# Varying a nanobody against a DNA topoisomerase

An aspartate on a surface loop of the target, an ATP-hydrolyzing DNA topoisomerase from Actinomycetes, marked the site addressed by a 119-residue nanobody. Around it lay a mixture of hydrophobic side chains, charged groups and exposed backbone. All structures and outcomes described here were computed, and none was measured.

Target sequence: MHARIQARKTKEVTRRKNALESASMPSKLSDCQPGNDDIAELFIVEGDSALGTAKAARNSAFQALLPIRGKILNVQKASLAQMLSNKECASIIQVIGAGSGASFDIETARYNKIIMMTDADVDGAHIRTLLLTLFYRYMRPLVEAGHVYAAVPPLHRIALAGARKGEYIYTYSDDELAGRLAQLDAEHIPYADDIQRYKGLGEMDANQLADTTMDPRTRLLRRIRMEDAAQANDVFSLLMGDEVPPRRQFIVDNADDFDRSKIDT

Starting nanobody: QVQLQESGGGLVQAGGSLRLSCAASGFTVGVVTMGWYRQAPGKEREFVAWISWKGRLKYADSVKGRFTISRDNAKNTVYLQMNSLKPEDTAVYYCARLDDLLDLSEAYWGQGTQVTVSS

Predicted complex (target, then binder):
Amino acid sequence: MHARIQARKTKEVTRRKNALESASMPSKLSDCQPGNDDIAELFIVEGDSALGTAKAARNSAFQALLPIRGKILNVQKASLAQMLSNKECASIIQVIGAGSGASFDIETARYNKIIMMTDADVDGAHIRTLLLTLFYRYMRPLVEAGHVYAAVPPLHRIALAGARKGEYIYTYSDDELAGRLAQLDAEHIPYADDIQRYKGLGEMDANQLADTTMDPRTRLLRRIRMEDAAQANDVFSLLMGDEVPPRRQFIVDNADDFDRSKIDT
Amino acid sequence: QVQLQESGGGLVQAGGSLRLSCAASGFTVGVVTMGWYRQAPGKEREFVAWISWKGRLKYADSVKGRFTISRDNAKNTVYLQMNSLKPEDTAVYYCARLDDLLDLSEAYWGQGTQVTVSS
């Protein structure tokens, strides 16, 4: 009797907290429909042009969008208090809804997947390093349980021709592109000479973004492992140090660790 | 690495009960979605039950009311209590870690355990 009464009270309190947290969510959040928590996905999107396309490409039944501005996370010698007072960091913690640090409770998390959707360039890699540091320091159980991902957007699109006109092949590295073109040549499958190259997420229309980056059936994601997050935390600590030459050199030397060839393997 | 080991299958008379166990290693069952699927000869693998990372439960209509999924986080083990068994429940039962309920190609599977229900 007592255990059932306590369970009912706990369930009711949790429902009230979730409702209040949802009502107080940042206005910039494009949340998904309620009732799909077990499949819900949060895309953390960098860039205003990518956000607009993502709104059109998403399935709002289970996919939520939270825009961020990567510059705001750039603080030197960030302490726990400084990161938690950062408006972008606070928004991410609030939207996930599981608390932070010692009070983190994965059962209250509002999303099954947290997906970083940034450009594949050096600026995107910097933003991912900042986000991974946040997850590692303050929401580590998300990373431990495999709930954190990076979206892997395509770099190229091959438009097939002839009998297969209207079909596309997306590739995610220069090596993959070269290999796919050689395969098409060997199989005598025609394709357009003008290969589409993507400089960033903002160059995709909604259908392209959905097919390559957002739709679970056709997208490519990379699950973030604990060692990835720990490495990002070490990189962040070095970049926030007092010595500039080591910071700049480390960024250049380690850019390949976050590039597409590492992700594709 | 992620490993799942099912046990508890066997031969049982219709109307009987079995309890399947899935011992997990390489991760904590209590923070991911875990499930049971089954595959009868000549049929596709079909959903039986899951317990979500939030602790919510879901069952296939064909087993609702007869089967109960549960977990013991201290033993890192997921269970399927199967009551009122019918011959049509005969199948290989697979434990799964379900990182994406919309894409089973992302799932981690155990080797399976045979359940046979005789009439």

Numbering is sequential along each chain and follows no antibody scheme. Of the binder's three recognition loops, CDR2 faced that aspartate, target D38, while CDR1 lay against target I106 and A145, and CDR3 reached I39, K113 and P216. Each variant was built from, and compared with, the best design so far, called the incumbent.

## Step 1. S52R

Arginine replaced binder S52, which had rested against target D38 and hydrogen-bonded to it. Calculations indicated that S52R disfavored complex formation, and it was set aside. No reliable bound structure emerged. Although arginine complements aspartate in charge, it was probably too long for the space serine occupied.

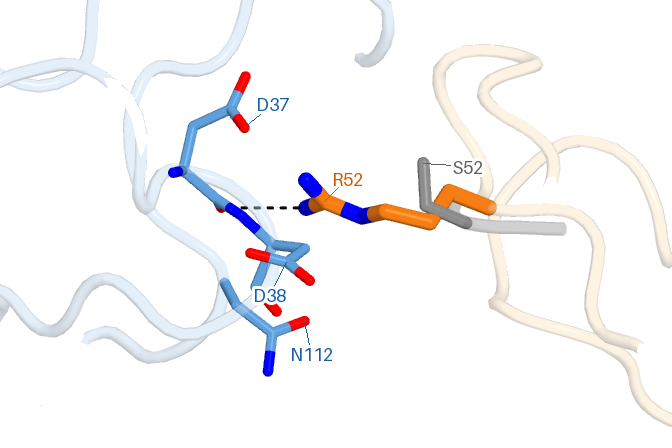
S52R is shown with target D37, D38 and N112, with the old side chain gray, the new one orange and target residues blue. Only one of the repeated predictions is pictured each time, with dashes for its possible hydrogen bonds; the discussion ignores those that don't recur across predictions.

## Step 2. V32L

In CDR1, V32 touched the target's helical A145 and was changed to leucine. Predicted affinity fell, so valine stayed. The variant could not be placed with confidence, but the extra carbon may have crowded the helix.

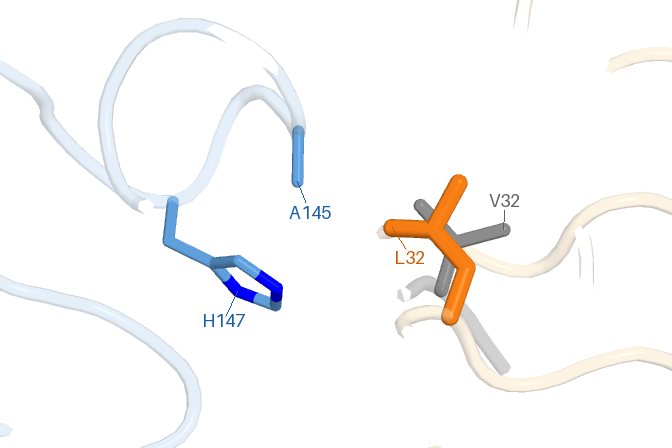
V32L is shown with target A145 and H147.

## Step 3. D103N

Binder D103, which only grazed target P216, became asparagine. The modelled grip tightened greatly, and this variant became the incumbent. N103 formed a hydrogen bond to the backbone of P216. The likely explanation is that an amide can donate a hydrogen to a carbonyl oxygen, whereas a carboxylate of nearly the same shape cannot.

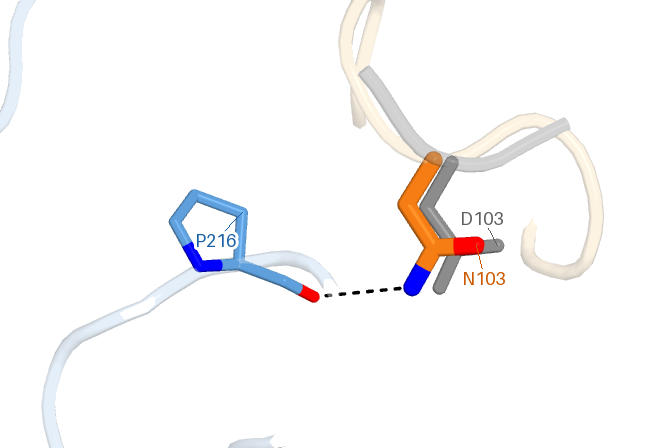
D103N is shown with target P216.

## Step 4. K54V/L101I

Binder K54 had formed a salt bridge with target D37 and hydrogen bonds to the backbone of E107 and A109, while binder L101 lay against target D38 and I39. The computed change on introducing valine and isoleucine was a large decrease in binding, and neither was kept. There was no dependable model of the complex. Valine cannot make lysine's polar contacts, a plausible cost, but the two mutations were not separated.

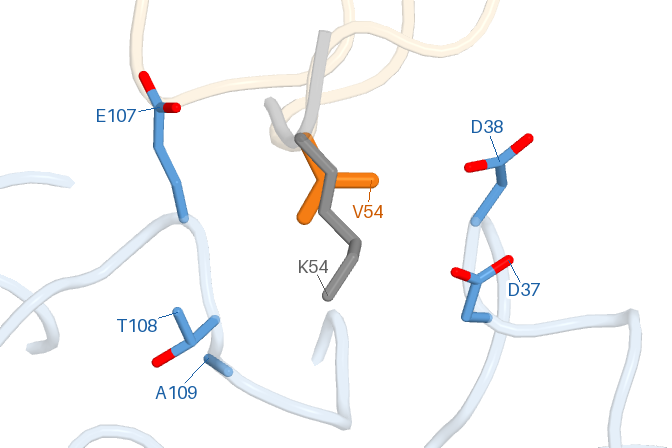
K54V is shown with target D37, D38, E107 and A109.

## Step 5. R97P

Proline replaced binder R97, which had hydrogen-bonded to the backbone of target A145 while lying near the like-charged target R223. With this mutation the nanobody was predicted to bind far worse, and the incumbent stood. The new contacts were uncertain. Proline's rigid ring may have distorted the base of CDR3, outweighing any relief of charge repulsion.

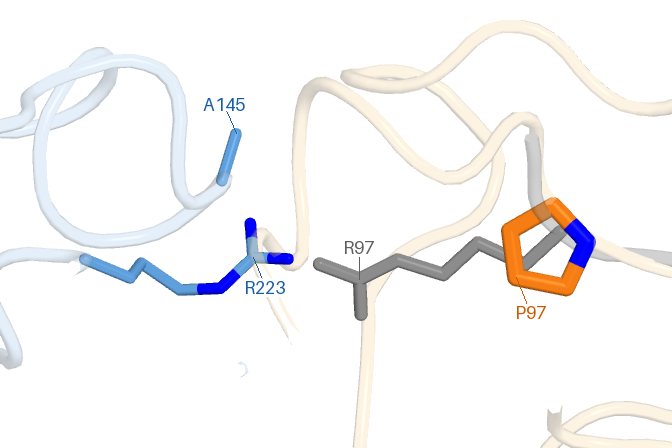
R97P is overlaid on the incumbent's pose, with target A145 and R223.

## Step 6. R56N

In CDR2, R56 formed a salt bridge with target D38 in the incumbent and was changed to asparagine. The substitution enhanced predicted affinity and was carried forward alongside D103N. N56 both hydrogen-bonded to D38 and packed against it, suggesting that a short polar group fitted this aspartate better than a long, flexible cation.

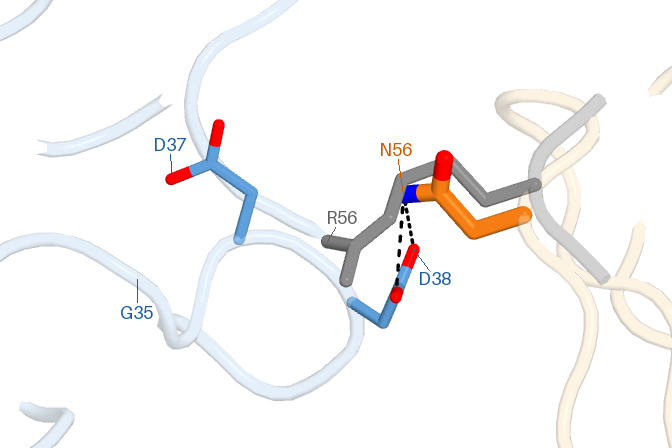
R56N is shown with target G35, D37 and D38.

## Step 7. W53N/D99W

Binder W53 had nestled among target A109, Y111, N112 and H147, with a hydrogen bond to N112. Binder D99 had made backbone hydrogen bonds to target N112 and K113 and a salt bridge with R223. Calculations indicated that W53N/D99W strongly disfavored complex formation, and the pair was dropped. No trustworthy arrangement was found. Lost aromatic packing, a lost charge pair or new bulk at position 99 could each have contributed.

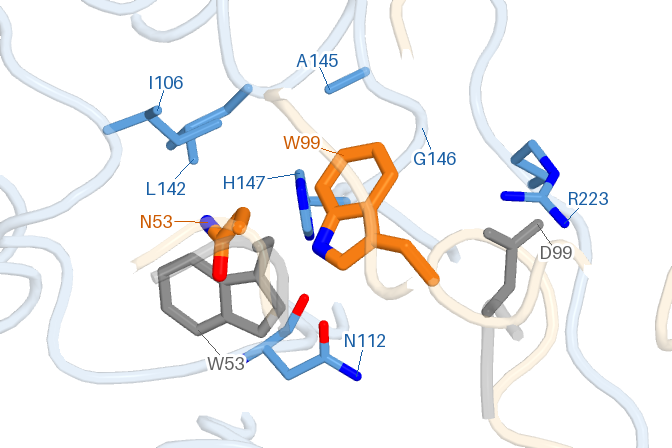
W53N/D99W is overlaid on the incumbent's pose, with target I106, N112, H147 and R223.

## Step 8. N103D/S105D

Aspartates replaced binder N103, which had packed against target P216 and bonded to its backbone, and binder S105, which had no persistent partner. Predicted affinity fell sharply, leaving the incumbent in place.

D103 scarcely reached P216, and D105 made no lasting contact. Elsewhere, binder E106 lost a salt bridge with target K113, while binder V32 gained contact with target A145. Reversing step 3 probably accounted for much of the decline, although a cost from S105D could not be excluded.

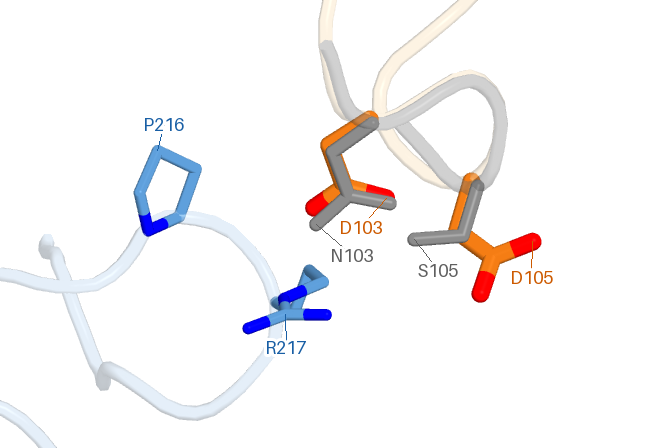
N103D/S105D is shown with target P216 and R217.

## Step 9. W53G

Glycine removed the binder's W53 ring from its seat among target A109, Y111, N112 and H147. The modelled grip loosened greatly, and tryptophan was retained. Although the variant had no well-defined pose, this single mutation suggested that the ring's broad packing and its hydrogen bond to N112 anchored CDR2.

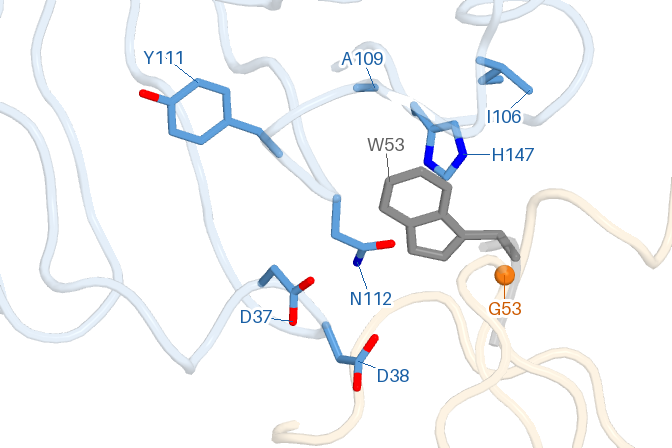
W53G is shown with target D38, A109, Y111, N112 and H147.

## Step 10. L102G

Binder L102, which covered target I39, F62 and P216, was reduced to glycine. The computed result was a large decrease in binding, and the mutation was rejected. The bound geometry remained unresolved. Glycine presumably left this hydrophobic patch uncovered and made CDR3 more flexible.

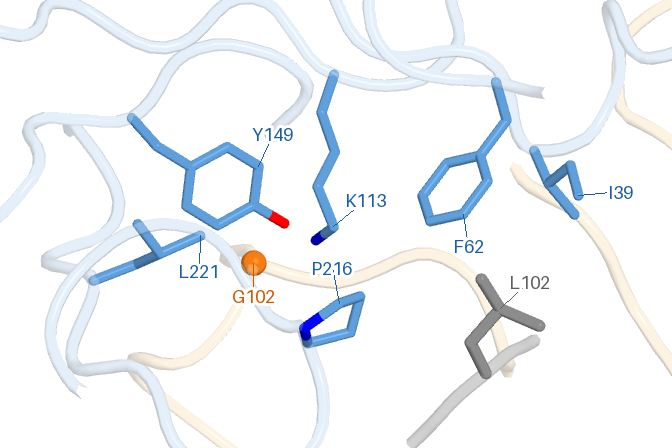
L102G is overlaid on the incumbent's pose, with target I39, F62 and P216.

## Step 11. L102Y/Y108W

Tyrosine replaced binder L102 on the same patch, and tryptophan replaced binder Y108, which had only brushed target R223. This variant was predicted to bind worse and was not adopted.

Both new residues kept their predecessors' contacts. However, binder K54 and N103 lost hydrogen bonds to the backbone of target E107 and P216, respectively, while binder W53 and R97 gained them at target D38 and A145. The larger rings may have shifted the interface, but this exchange did not clearly explain the decline or implicate either mutation alone.

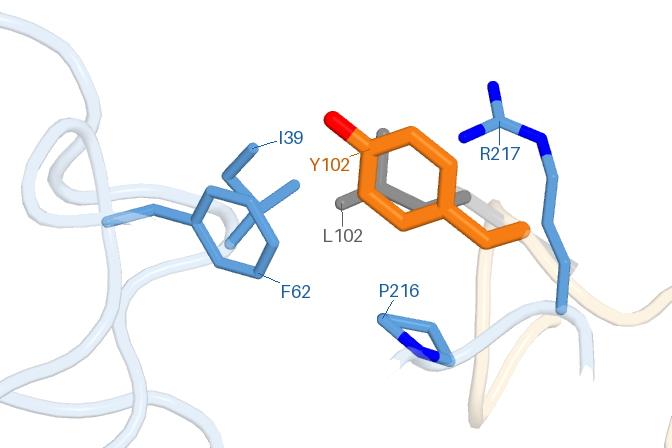
L102Y is shown with target I39, F62, P216 and R217.

## Step 12. K54H/D100Q

Binder K54 had touched target D37 and bonded to the backbone of E107 and A109. Binder D100 had lain against target K113 and paired with R219, close to the like-charged E41. The K54H/D100Q substitutions greatly reduced predicted affinity and were discarded. No convincing complex was obtained. Histidine may have fallen short of lysine's backbone partners, and glutamine could not preserve the salt bridge, so either might have been responsible.

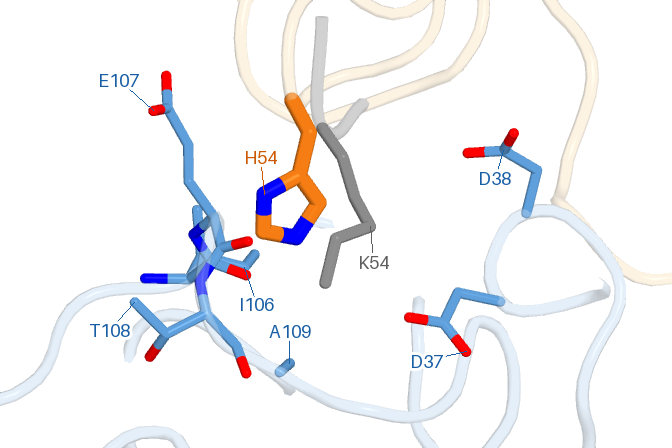
K54H is overlaid on the incumbent's pose, with target D37, E107 and A109.

## Step 13. D100E

Glutamate lengthened binder D100 by one carbon, preserving its charge among target E41, K113 and R219. Calculations indicated that D100E strongly disfavored complex formation, and the incumbent remained. Its contacts could not be assigned reliably. Negative charge alone appeared insufficient, and the longer chain may have been crowded or pushed toward E41.

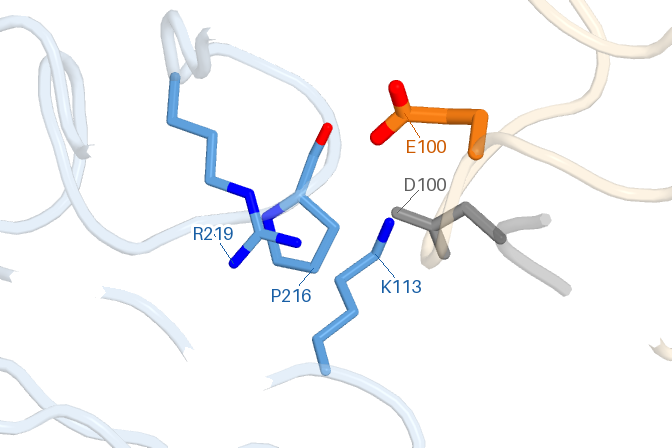
D100E is overlaid on the incumbent's pose, with target K113, P216 and R219.

## Step 14. L101N

Binder L101, resting on target I39, became asparagine. Predicted affinity fell steeply, and the mutation was not kept. Modelling gave no secure placement, but a polar amide would probably pay to shed water against isoleucine without gaining a hydrogen bond in return.

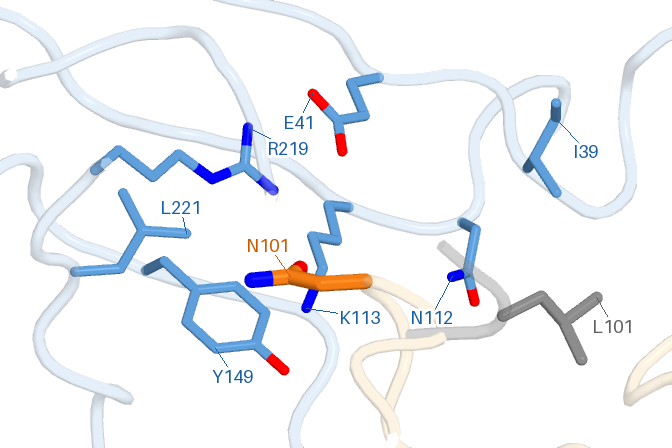
L101N is overlaid on the incumbent's pose, with target I39, E41, N112 and K113.

## Step 15. D100T/L101P

Threonine replaced binder D100, the neighbor of target E41, K113 and R219, and proline replaced binder L101 on target I39. The modelled grip tightened, and the double variant became the incumbent.

T100 gave up the salt bridge but packed against K113 and hydrogen-bonded to it, while P101 kept the I39 contact. Binder W50 moved from target D38 to I39, and binder W53 gained a bond to the D38 backbone. Binder K54 lost its bond to target E107, and binder E106 its salt bridge with target K113. Threonine may have relieved repulsion from E41 while proline stiffened the loop, but neither was tested alone.

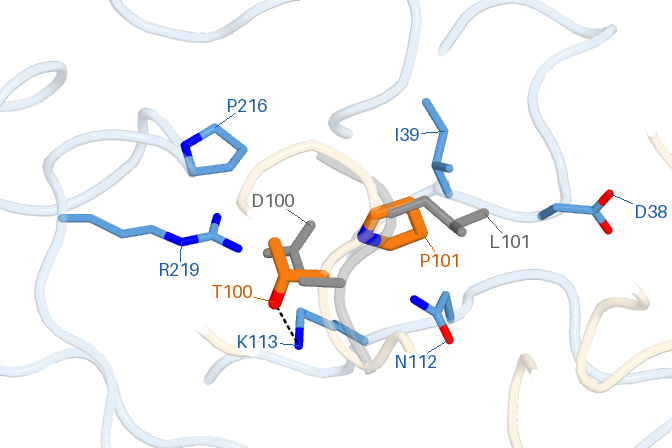
D100T/L101P is shown with target D38, I39, K113 and R219.

## The resulting design and its interface

The best design overall combined R56N/D100T/L101P/D103N and was predicted to bind far better than the starting nanobody.

Final nanobody: QVQLQESGGGLVQAGGSLRLSCAASGFTVGVVTMGWYRQAPGKEREFVAWISWKGNLKYADSVKGRFTISRDNAKNTVYLQMNSLKPEDTAVYYCARLDTPLNLSEAYWGQGTQVTVSS

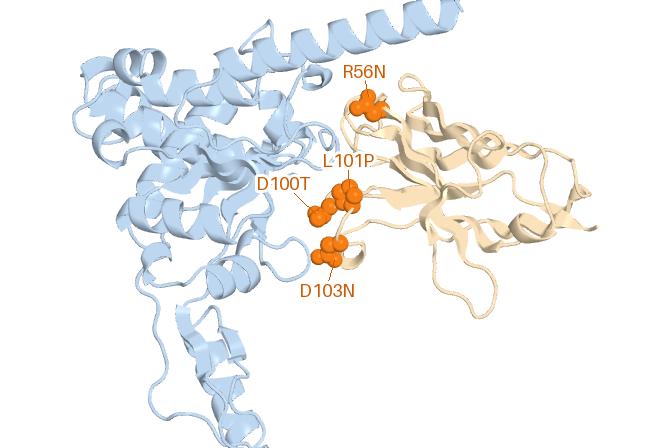
The final complex is shown with the target pale blue, the binder pale orange and the side chains that differ from the start as orange spheres.

In CDR2, the predictions favored tryptophan at position 53, seated against target A109, Y111, N112 and H147, and short hydrogen-bonding residues at 52 and 56 facing target D38. Binder K54 reached the target backbone, although its replacements were tested only in pairs. In CDR1, valine was preferred to leucine at 32, and the unvaried V31 covered target I106 and A145.

In CDR3, they favored leucine at 102 against target F62 and P216, and a neutral hydrogen-bond donor at 103 for the P216 backbone. Threonine and proline together suited positions 100 and 101, presenting a hydroxyl to target K113 and a nonpolar surface to target I39. Arginine was preferred to proline at binder position 97, and binder D99 remained paired with target R223.

The predictions argued against extra length at binder positions 32, 52 and 100, glycine at 53 or 102, a polar amide at 101 and negative charge at 103. Overall, they favored keeping the hydrophobic anchors and surrounding them with compact, neutral hydrogen-bonding groups, even where that meant giving up a salt bridge.